# Substitutions in a minibinder against a WXG100 family protein

A lone histidine marked one end of the binding site on the target, a WXG100 family type VII secretion target from Actinomycetes. From there, a largely nonpolar surface ran along the target's helices, facing a two-helix minibinder of 65 residues. All structures and binding effects described here were computed, and however reasonable they appear, none was measured.

Target sequence: MNSNDPNYSPLRDVAQNPEATARYLADVQRVLLDIGRNLETLAQEIRVHCRDTHVEGDRFYDAWLRAQPVERAFKDVLRNVEAVTKGLEKGAYKRRAHDEAVANTARKRKEKELERQRKKTPQPLQAAPTPPQQGASSQNIGYGGPTSIYDMGTRESA

Starting binder: MKKKDKKERDNIFKRIRKELSEIIALLKEALKYLDDFDDDSDFKAIKKPLKGIIENLEEIIKIIS

Predicted complex (target, then binder):
Amino acid sequence: MNSNDPNYSPLRDVAQNPEATARYLADVQRVLLDIGRNLETLAQEIRVHCRDTHVEGDRFYDAWLRAQPVERAFKDVLRNVEAVTKGLEKGAYKRRAHDEAVANTARKRKEKELERQRKKTPQPLQAAPTPPQQGASSQNIGYGGPTSIYDMGTRESA
Amino acid sequence: MKKKDKKERDNIFKRIRKELSEIIALLKEALKYLDDFDDDSDFKAIKKPLKGIIENLEEIIKIIS
Repeated sequence: MNSNDPNYSPLRDVAQNPEATARYLADVQRVLLDIGRNLETLAQEIRVHCRDTHVEGDRFYDAWLRAQPVERAFKDVLRNVEAVTKGLEKGAYKRRAHDEAVANTARKRKEKELERQRKKTPQPLQAAPTPPQQGASSQNIGYGGPTSIYDMGTRESA
Repeated sequence: MKKKDKKERDNIFKRIRKELSEIIALLKEALKYLDDFDDDSDFKAIKKPLKGIIENLEEIIKIIS
């Protein structure tokens, strides 16, 4: 017996995770392309059988006329499969582009921060002429512990 | 129409209805997923044609029943 617990919905979890959403969209697109090929085959099968189903008294075009509603519905389905597939492709592309932009931004900020740190201490080999040291200070000096004492200088390691 | 031909046609349509029903179930599941993204314009644009597919497949099943 399934609870109606909102936490039970795996689809909600995917919806709130951009990477999982992009992968799901790509999987759905692949399935839709397979479905579209299958539907084209089914449409031809139905077309053949419907156009060959004759009733006593038919004129030569009556079987063709009776098949038209089914053939039109399949044509509309295939048109909509194409529309959904293109929309999913666009959505998957946008998700990948967004992920790349986020990663590039994070990398550029990390590179800028590292460069800024190098400018502040360009030569670890050369300690500053006045080491602002402290006895290396910086640990968690608490009162009775490493962080309680305000170390008077900067420690290079925490 | 011969009995053999009618039986073959009925078997083909029965198989086709089964395949269409399985496709419809998959599409309805995907549609529920998209309903959770009502505020996302990319997913909104997909919902209408997806519903149209489901409706047309249901119509096809009805016609060939």

Each trial made substitutions in the parent, the best binder up to that point, and was compared with it.

## The histidine end and the second helix

Trial 1, R9M+L27F+L50I, gave a large predicted loss. In the binder's first helix, Arg9 had grazed target His49 and Thr53, and Leu27 had grazed target Leu32; Leu50, in the second helix, lay just within reach of target Val84. The variant could not be placed reliably, so the cause remained open.

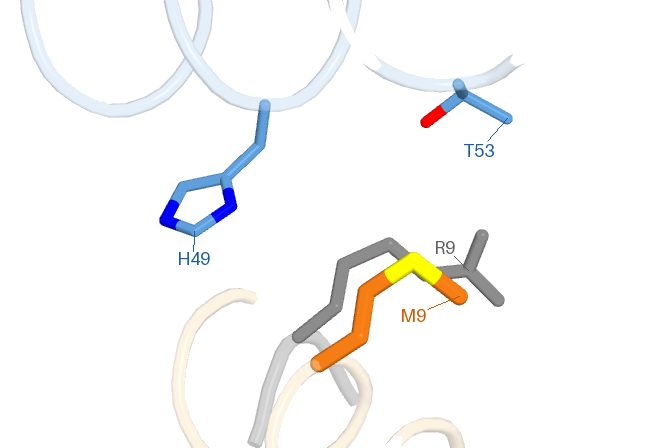
R9M, overlaid on the parent's pose near target His49 and Thr53, with the old side chain gray, the new one orange and target residues blue. These views use one predicted model apiece and draw its polar contacts as dashes; only those that persist from model to model count as bonds in the text.

With I53M in trial 2, predicted affinity increased. Binder Ile53 had rested against target Asn80 and Val81, and methionine kept both while reaching Val77. Its longer, unbranched side chain probably fitted this mostly nonpolar stretch more closely. Binder Pro49 also gained contact with target Ala83. This variant became the parent.

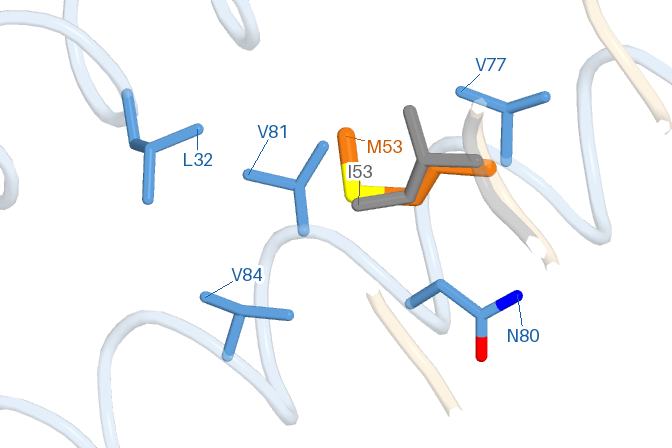
I53M among target Leu32, Val77, Asn80, Val81 and Val84.

The modelled interface deteriorated sharply in trial 3, D36E+I46W+G52L. Binder Trp46 reached target Leu25 and hydrogen-bonded to the Gly87 backbone, but gave up isoleucine's contact with Val84. Binder Glu36 settled against target Arg12, while Leu52, like the glycine before it, only brushed target Asn80. Binder Pro49 and Ile63 lost target Asn80 and Pro69, respectively, suggesting that added bulk had shifted the second helix.

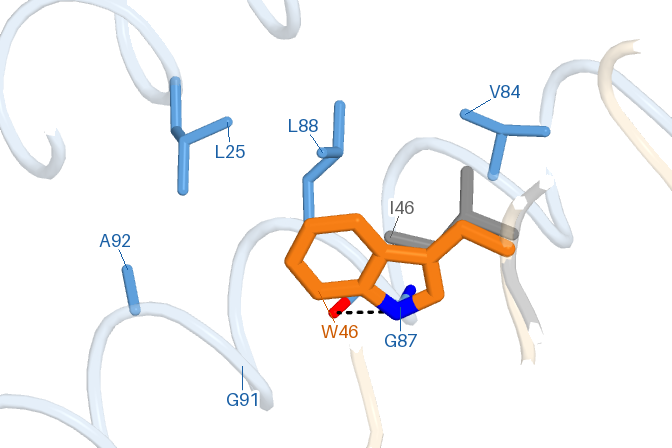
I46W beside target Leu25, Val84, Gly87, Leu88, Gly91 and Ala92.

Trial 4 tested L50V+L57R+I64M, which was predicted to be very harmful. Binder Leu57 had lain against target Val77, whereas Leu50 and Ile64 made only marginal contacts. No dependable complex emerged. A charge in nonpolar surroundings at position 57 was a plausible cause, though it was not tested alone.

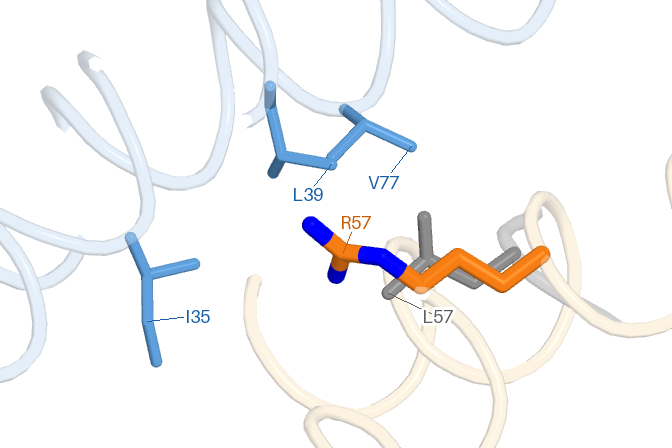
L57R superimposed on the parent's pose, with target Ile35, Leu39 and Val77.

R9M by itself, in trial 5, produced a large predicted loss. In this parent, binder Arg9 lay against target His49 and hydrogen-bonded to Thr53. Methionine lacks arginine's charged, hydrogen-bonding tip, and the variant's position on the target became uncertain. That polar group therefore appeared to help anchor this end.

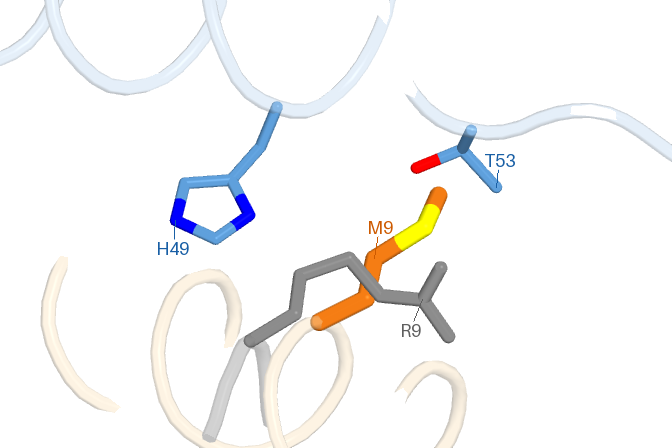
R9M near target His49 and Thr53.

## Along the helices to the connecting loop

Predicted affinity fell steeply with E19I+D36F+P49S in trial 6. Binder Glu19 had contacted target Leu42, Asp36 had skimmed target Arg12 and Ala15, and Pro49 had sat against target Asn80, Ala83 and Val84. Serine offers less nonpolar surface than proline, but without a trustworthy model of the complex, no single substitution could be blamed.

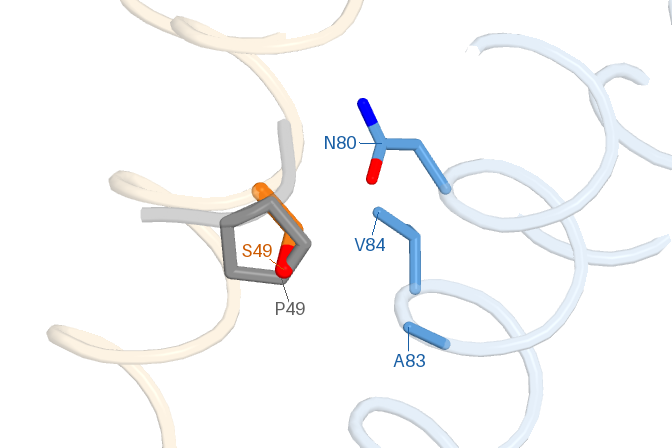
P49S with target Asn80, Ala83 and Val84.

Trial 7, Y33W+D36R+F43H, was predicted to be strongly harmful. Binder Trp33 retained target Leu11 and Tyr24 but lost the tyrosine's contacts with Val14 and Ala15. In the binder's loop, Phe43 had met target Leu25 and Gly91, whereas the more polar histidine found no stable partner. Binder Arg36 touched target Leu11 and hydrogen-bonded to Ser9, apparently too little to offset the lost nonpolar packing.

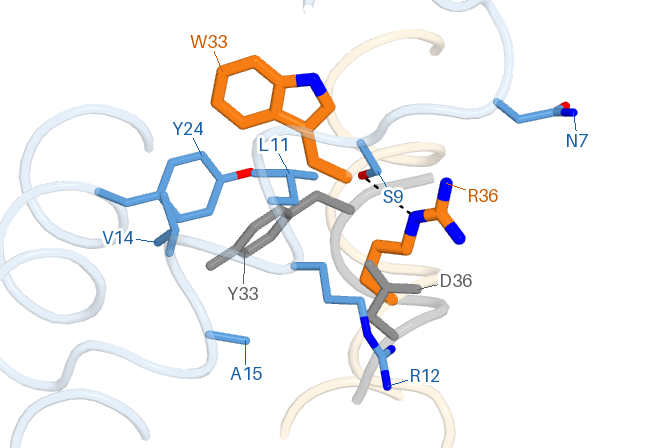
Y33W and D36R near target Ser9, Leu11, Arg12, Val14, Ala15 and Tyr24.

In trial 8, I12F+D36E+N56F led to a large predicted loss. Binder Phe12 added target Ile46 to the existing Glu45 and His49 contacts, Phe56 added target Asp76 to Val77, and Glu36 merely grazed target Leu11. These contacts did not explain the result.

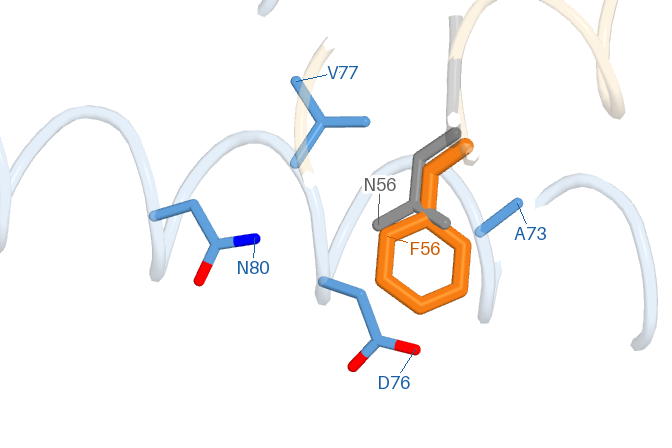
N56F beside target Ala73, Asp76, Val77 and Asn80.

D36Y, in trial 9, left predicted affinity essentially unchanged. Where the aspartate had hardly reached the target, the ring lay against target Leu11, Arg12 and Ala15, and binder Tyr33 gained a hydrogen bond to target Thr21. However, binder Leu20 and Ile63 lost target Phe74 and Pro69, respectively, perhaps cancelling the benefit. The parent was retained.

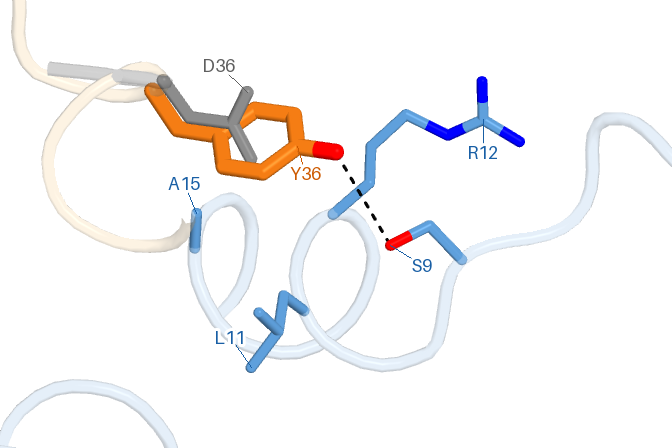
D36Y with target Ser9, Leu11, Arg12 and Ala15.

## Polar edges of the site

Trial 10 combined I12E+F13R+E19I, and the modelled interface deteriorated severely. Binder Ile12 and Phe13 had both lain against target His49, and Glu19 against target Leu42. The variant had no well-defined binding position. Replacing the nonpolar pair with charged residues may have disrupted packing around the histidine, although E19I could also have contributed.

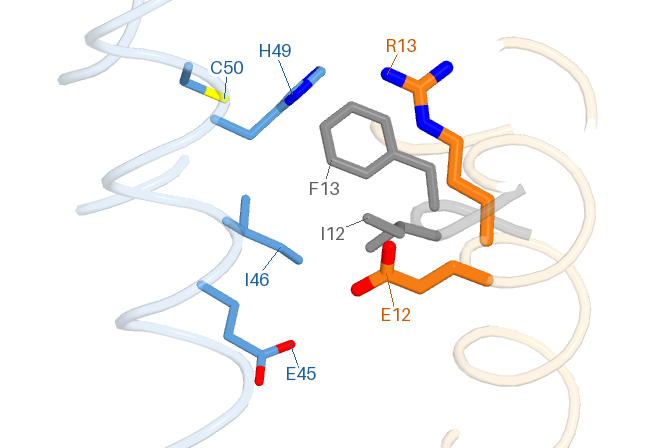
I12E and F13R near target Glu45, Ile46, His49 and Cys50.

For trial 11, K2N+K32E+N56D, the result was a predicted gain. Binder positions 2 and 32 had no lasting target contact before or after. Binder Asp56 kept the asparagine's contact with target Val77 but brought a negative charge close to target Asp76, normally an unfavorable arrangement. Binder Phe43 newly reached target Leu88. The contacts offered no clear explanation, and all three substitutions were carried forward.

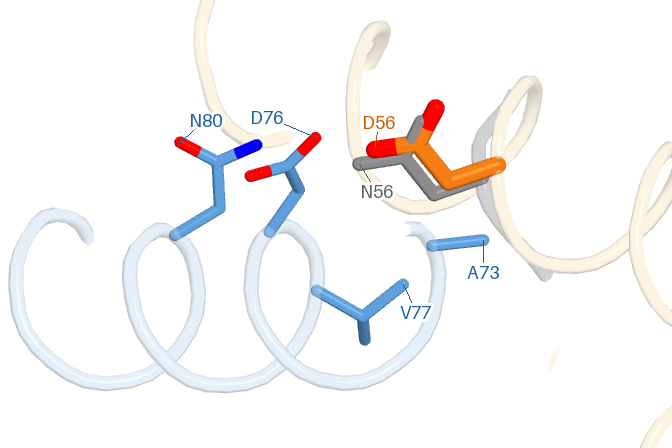
N56D beside target Ala73, Asp76, Val77 and Asn80.

R9Q+P49Q+L50A caused a large predicted loss in trial 12. It replaced binder Arg9, which had hydrogen-bonded to target Thr53, along with Pro49 and Leu50 near target Val84. The complex could not be modelled with confidence. Glutamine is polar but shorter than arginine and uncharged, so it may have been a poor replacement at position 9, though the other changes confounded that reading.

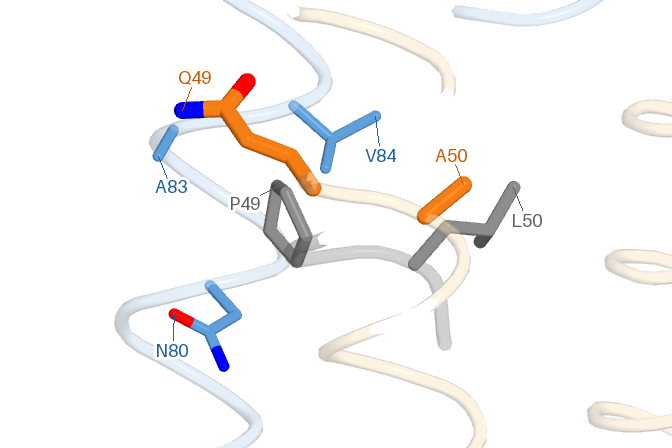
P49Q and L50A near target Asn80, Ala83 and Val84.

## The aromatic cluster and the histidine end

Trial 13, Y33F+L34F+D36F, was predicted to be harmless but no help. Without the hydroxyl, binder Phe33 kept target Leu11, Val14 and Tyr24 and added Ala15, Thr21 and Leu25. Binder Phe34 newly met target Leu25 and Leu88, and Phe36 covered target Leu11, Arg12 and Ala15. Meanwhile, binder Phe37 lost target Thr21 and binder Phe43 lost target Leu88, suggesting that the rings competed for one surface. The parent stayed in place.

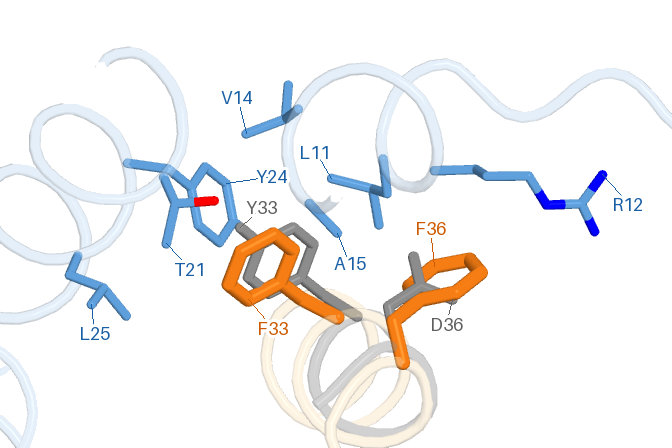
Y33F and D36F among target Leu11, Arg12, Val14, Ala15, Thr21, Tyr24 and Leu25.

Predicted affinity decreased greatly in trial 14, R9N+R15M+L57A. The replaced residues had supplied a hydrogen bond to target Thr53, a salt bridge to target Glu45 and nonpolar contact with target Val77, respectively. The variant's placement was unreliable, and any of these changes could have been responsible.

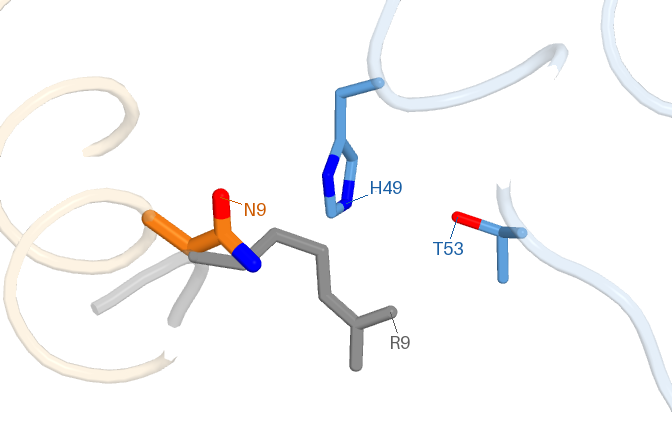
R9N near target His49 and Thr53.

With Y33F+F37L+F43Y in trial 15, the modelled interface improved. Binder Phe33 again spread onto target Ala15, Thr21 and Leu25. The smaller Leu37 kept target Ala15 while giving up Thr21 and Arg95, and binder Tyr43 added target Ala92 to Leu25, Leu88 and Gly91. Shrinking position 37 may have left the neighboring rings more room, but no substitution was isolated. This variant became the parent.

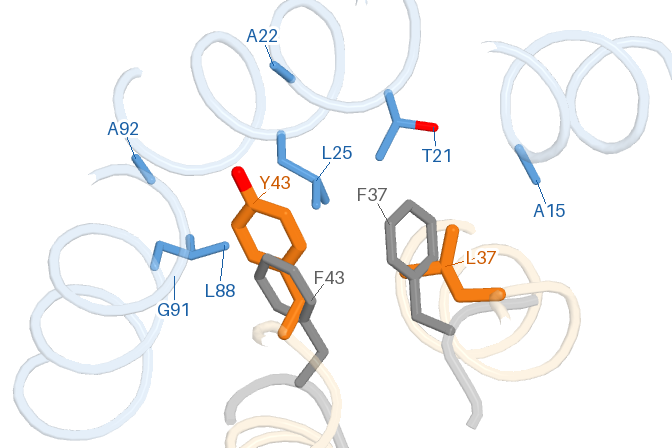
F43Y and F37L with target Ala15, Thr21, Leu25, Leu88, Gly91 and Ala92.

## The helix faces and the amino terminus

Trial 16, I16M+D36E+D56T, gave a predicted loss. Binder Met16 kept isoleucine's contacts with target Leu42, Glu45 and Ile46, and Glu36 remained peripheral. Binder Thr56 removed the like-charge pairing with target Asp76 and touched Ala73 as well as Val77. These seemingly benign changes did not account for the outcome, although binder Glu29 and Ile63 lost target Leu11 and Pro69, respectively.

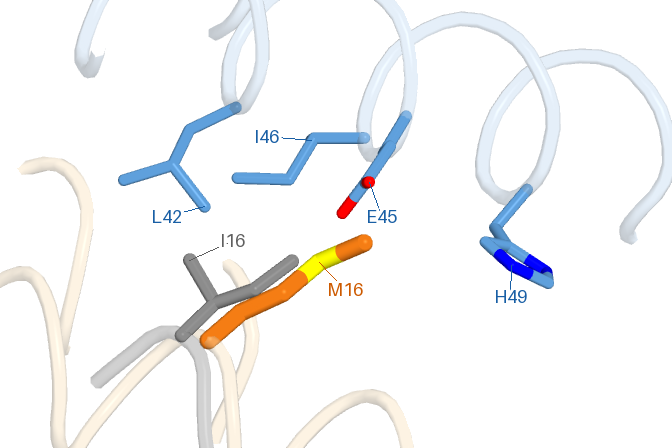
I16M beside target Leu42, Glu45, Ile46 and His49.

L34A made little difference to predicted affinity in trial 17 and was not kept. Binder Leu34 had touched target Leu25, which alanine no longer reached. That contact appeared dispensable, perhaps because binder Phe33 and Tyr43 also covered Leu25.

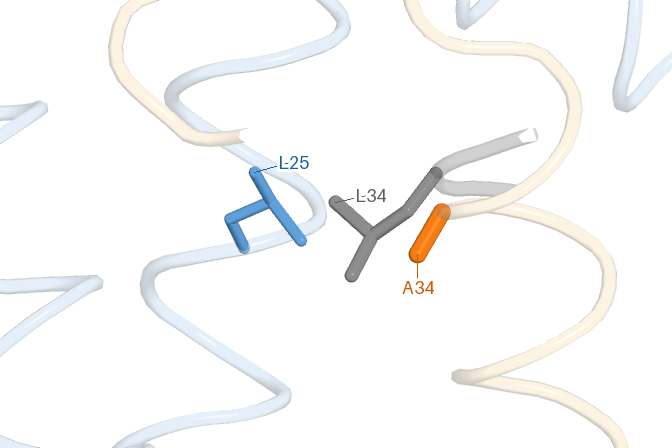
L34A near target Leu25.

In trial 18, M1S was predicted to be neutral. Neither side chain at the binder's amino terminus engaged the target steadily, consistent with a position outside the interface. The parent was retained.

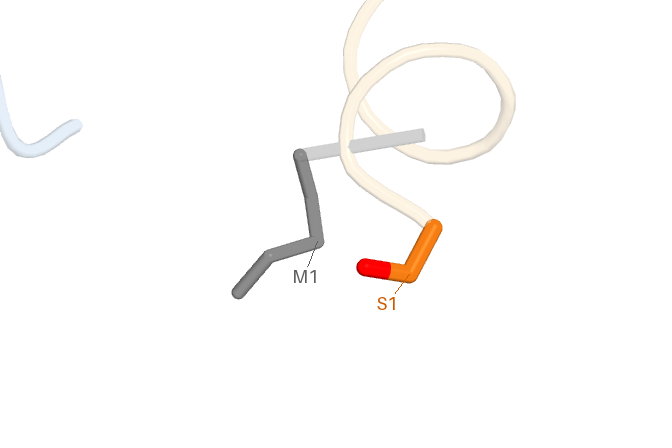
M1S, with the old binder overlaid on the new pose and no target residue close enough to draw.

## The interface as a whole

The best design came from trial 15 and carried K2N+K32E+Y33F+F37L+F43Y+I53M+N56D. It showed a large predicted gain over the starting binder, with a confidently modelled interface.

Final binder: MNKKDKKERDNIFKRIRKELSEIIALLKEALEFLDDLDDDSDYKAIKKPLKGMIEDLEEIIKIIS

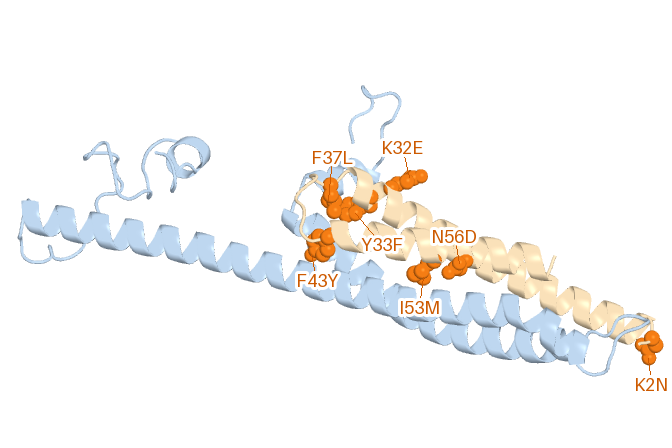
The final complex, with the target pale blue, the binder pale orange and side chains that differ from the start as orange spheres.

At target His49, the predictions favored binder Arg9 with nonpolar Ile12 and Phe13, while binder Arg15 paired with target Glu45. Along the second helix, they favored moderately sized nonpolar side chains: binder Ile46, Pro49, Leu57, Ile60 and Ile63, and especially flexible Met53 against target Val77, Asn80 and Val81. Around target Leu25, they favored binder Phe33 and Tyr43 in combination with the smaller Leu37.

The clearest change to avoid was replacing Arg9, since every variant lacking it suffered a large predicted loss. Charges at binder positions 12, 13 or 57, tryptophan at 33 or 46, and histidine at 43 were also disfavored, though only ever tested in combinations. Extra aromatic contact at positions 34 and 36 brought no predicted gain.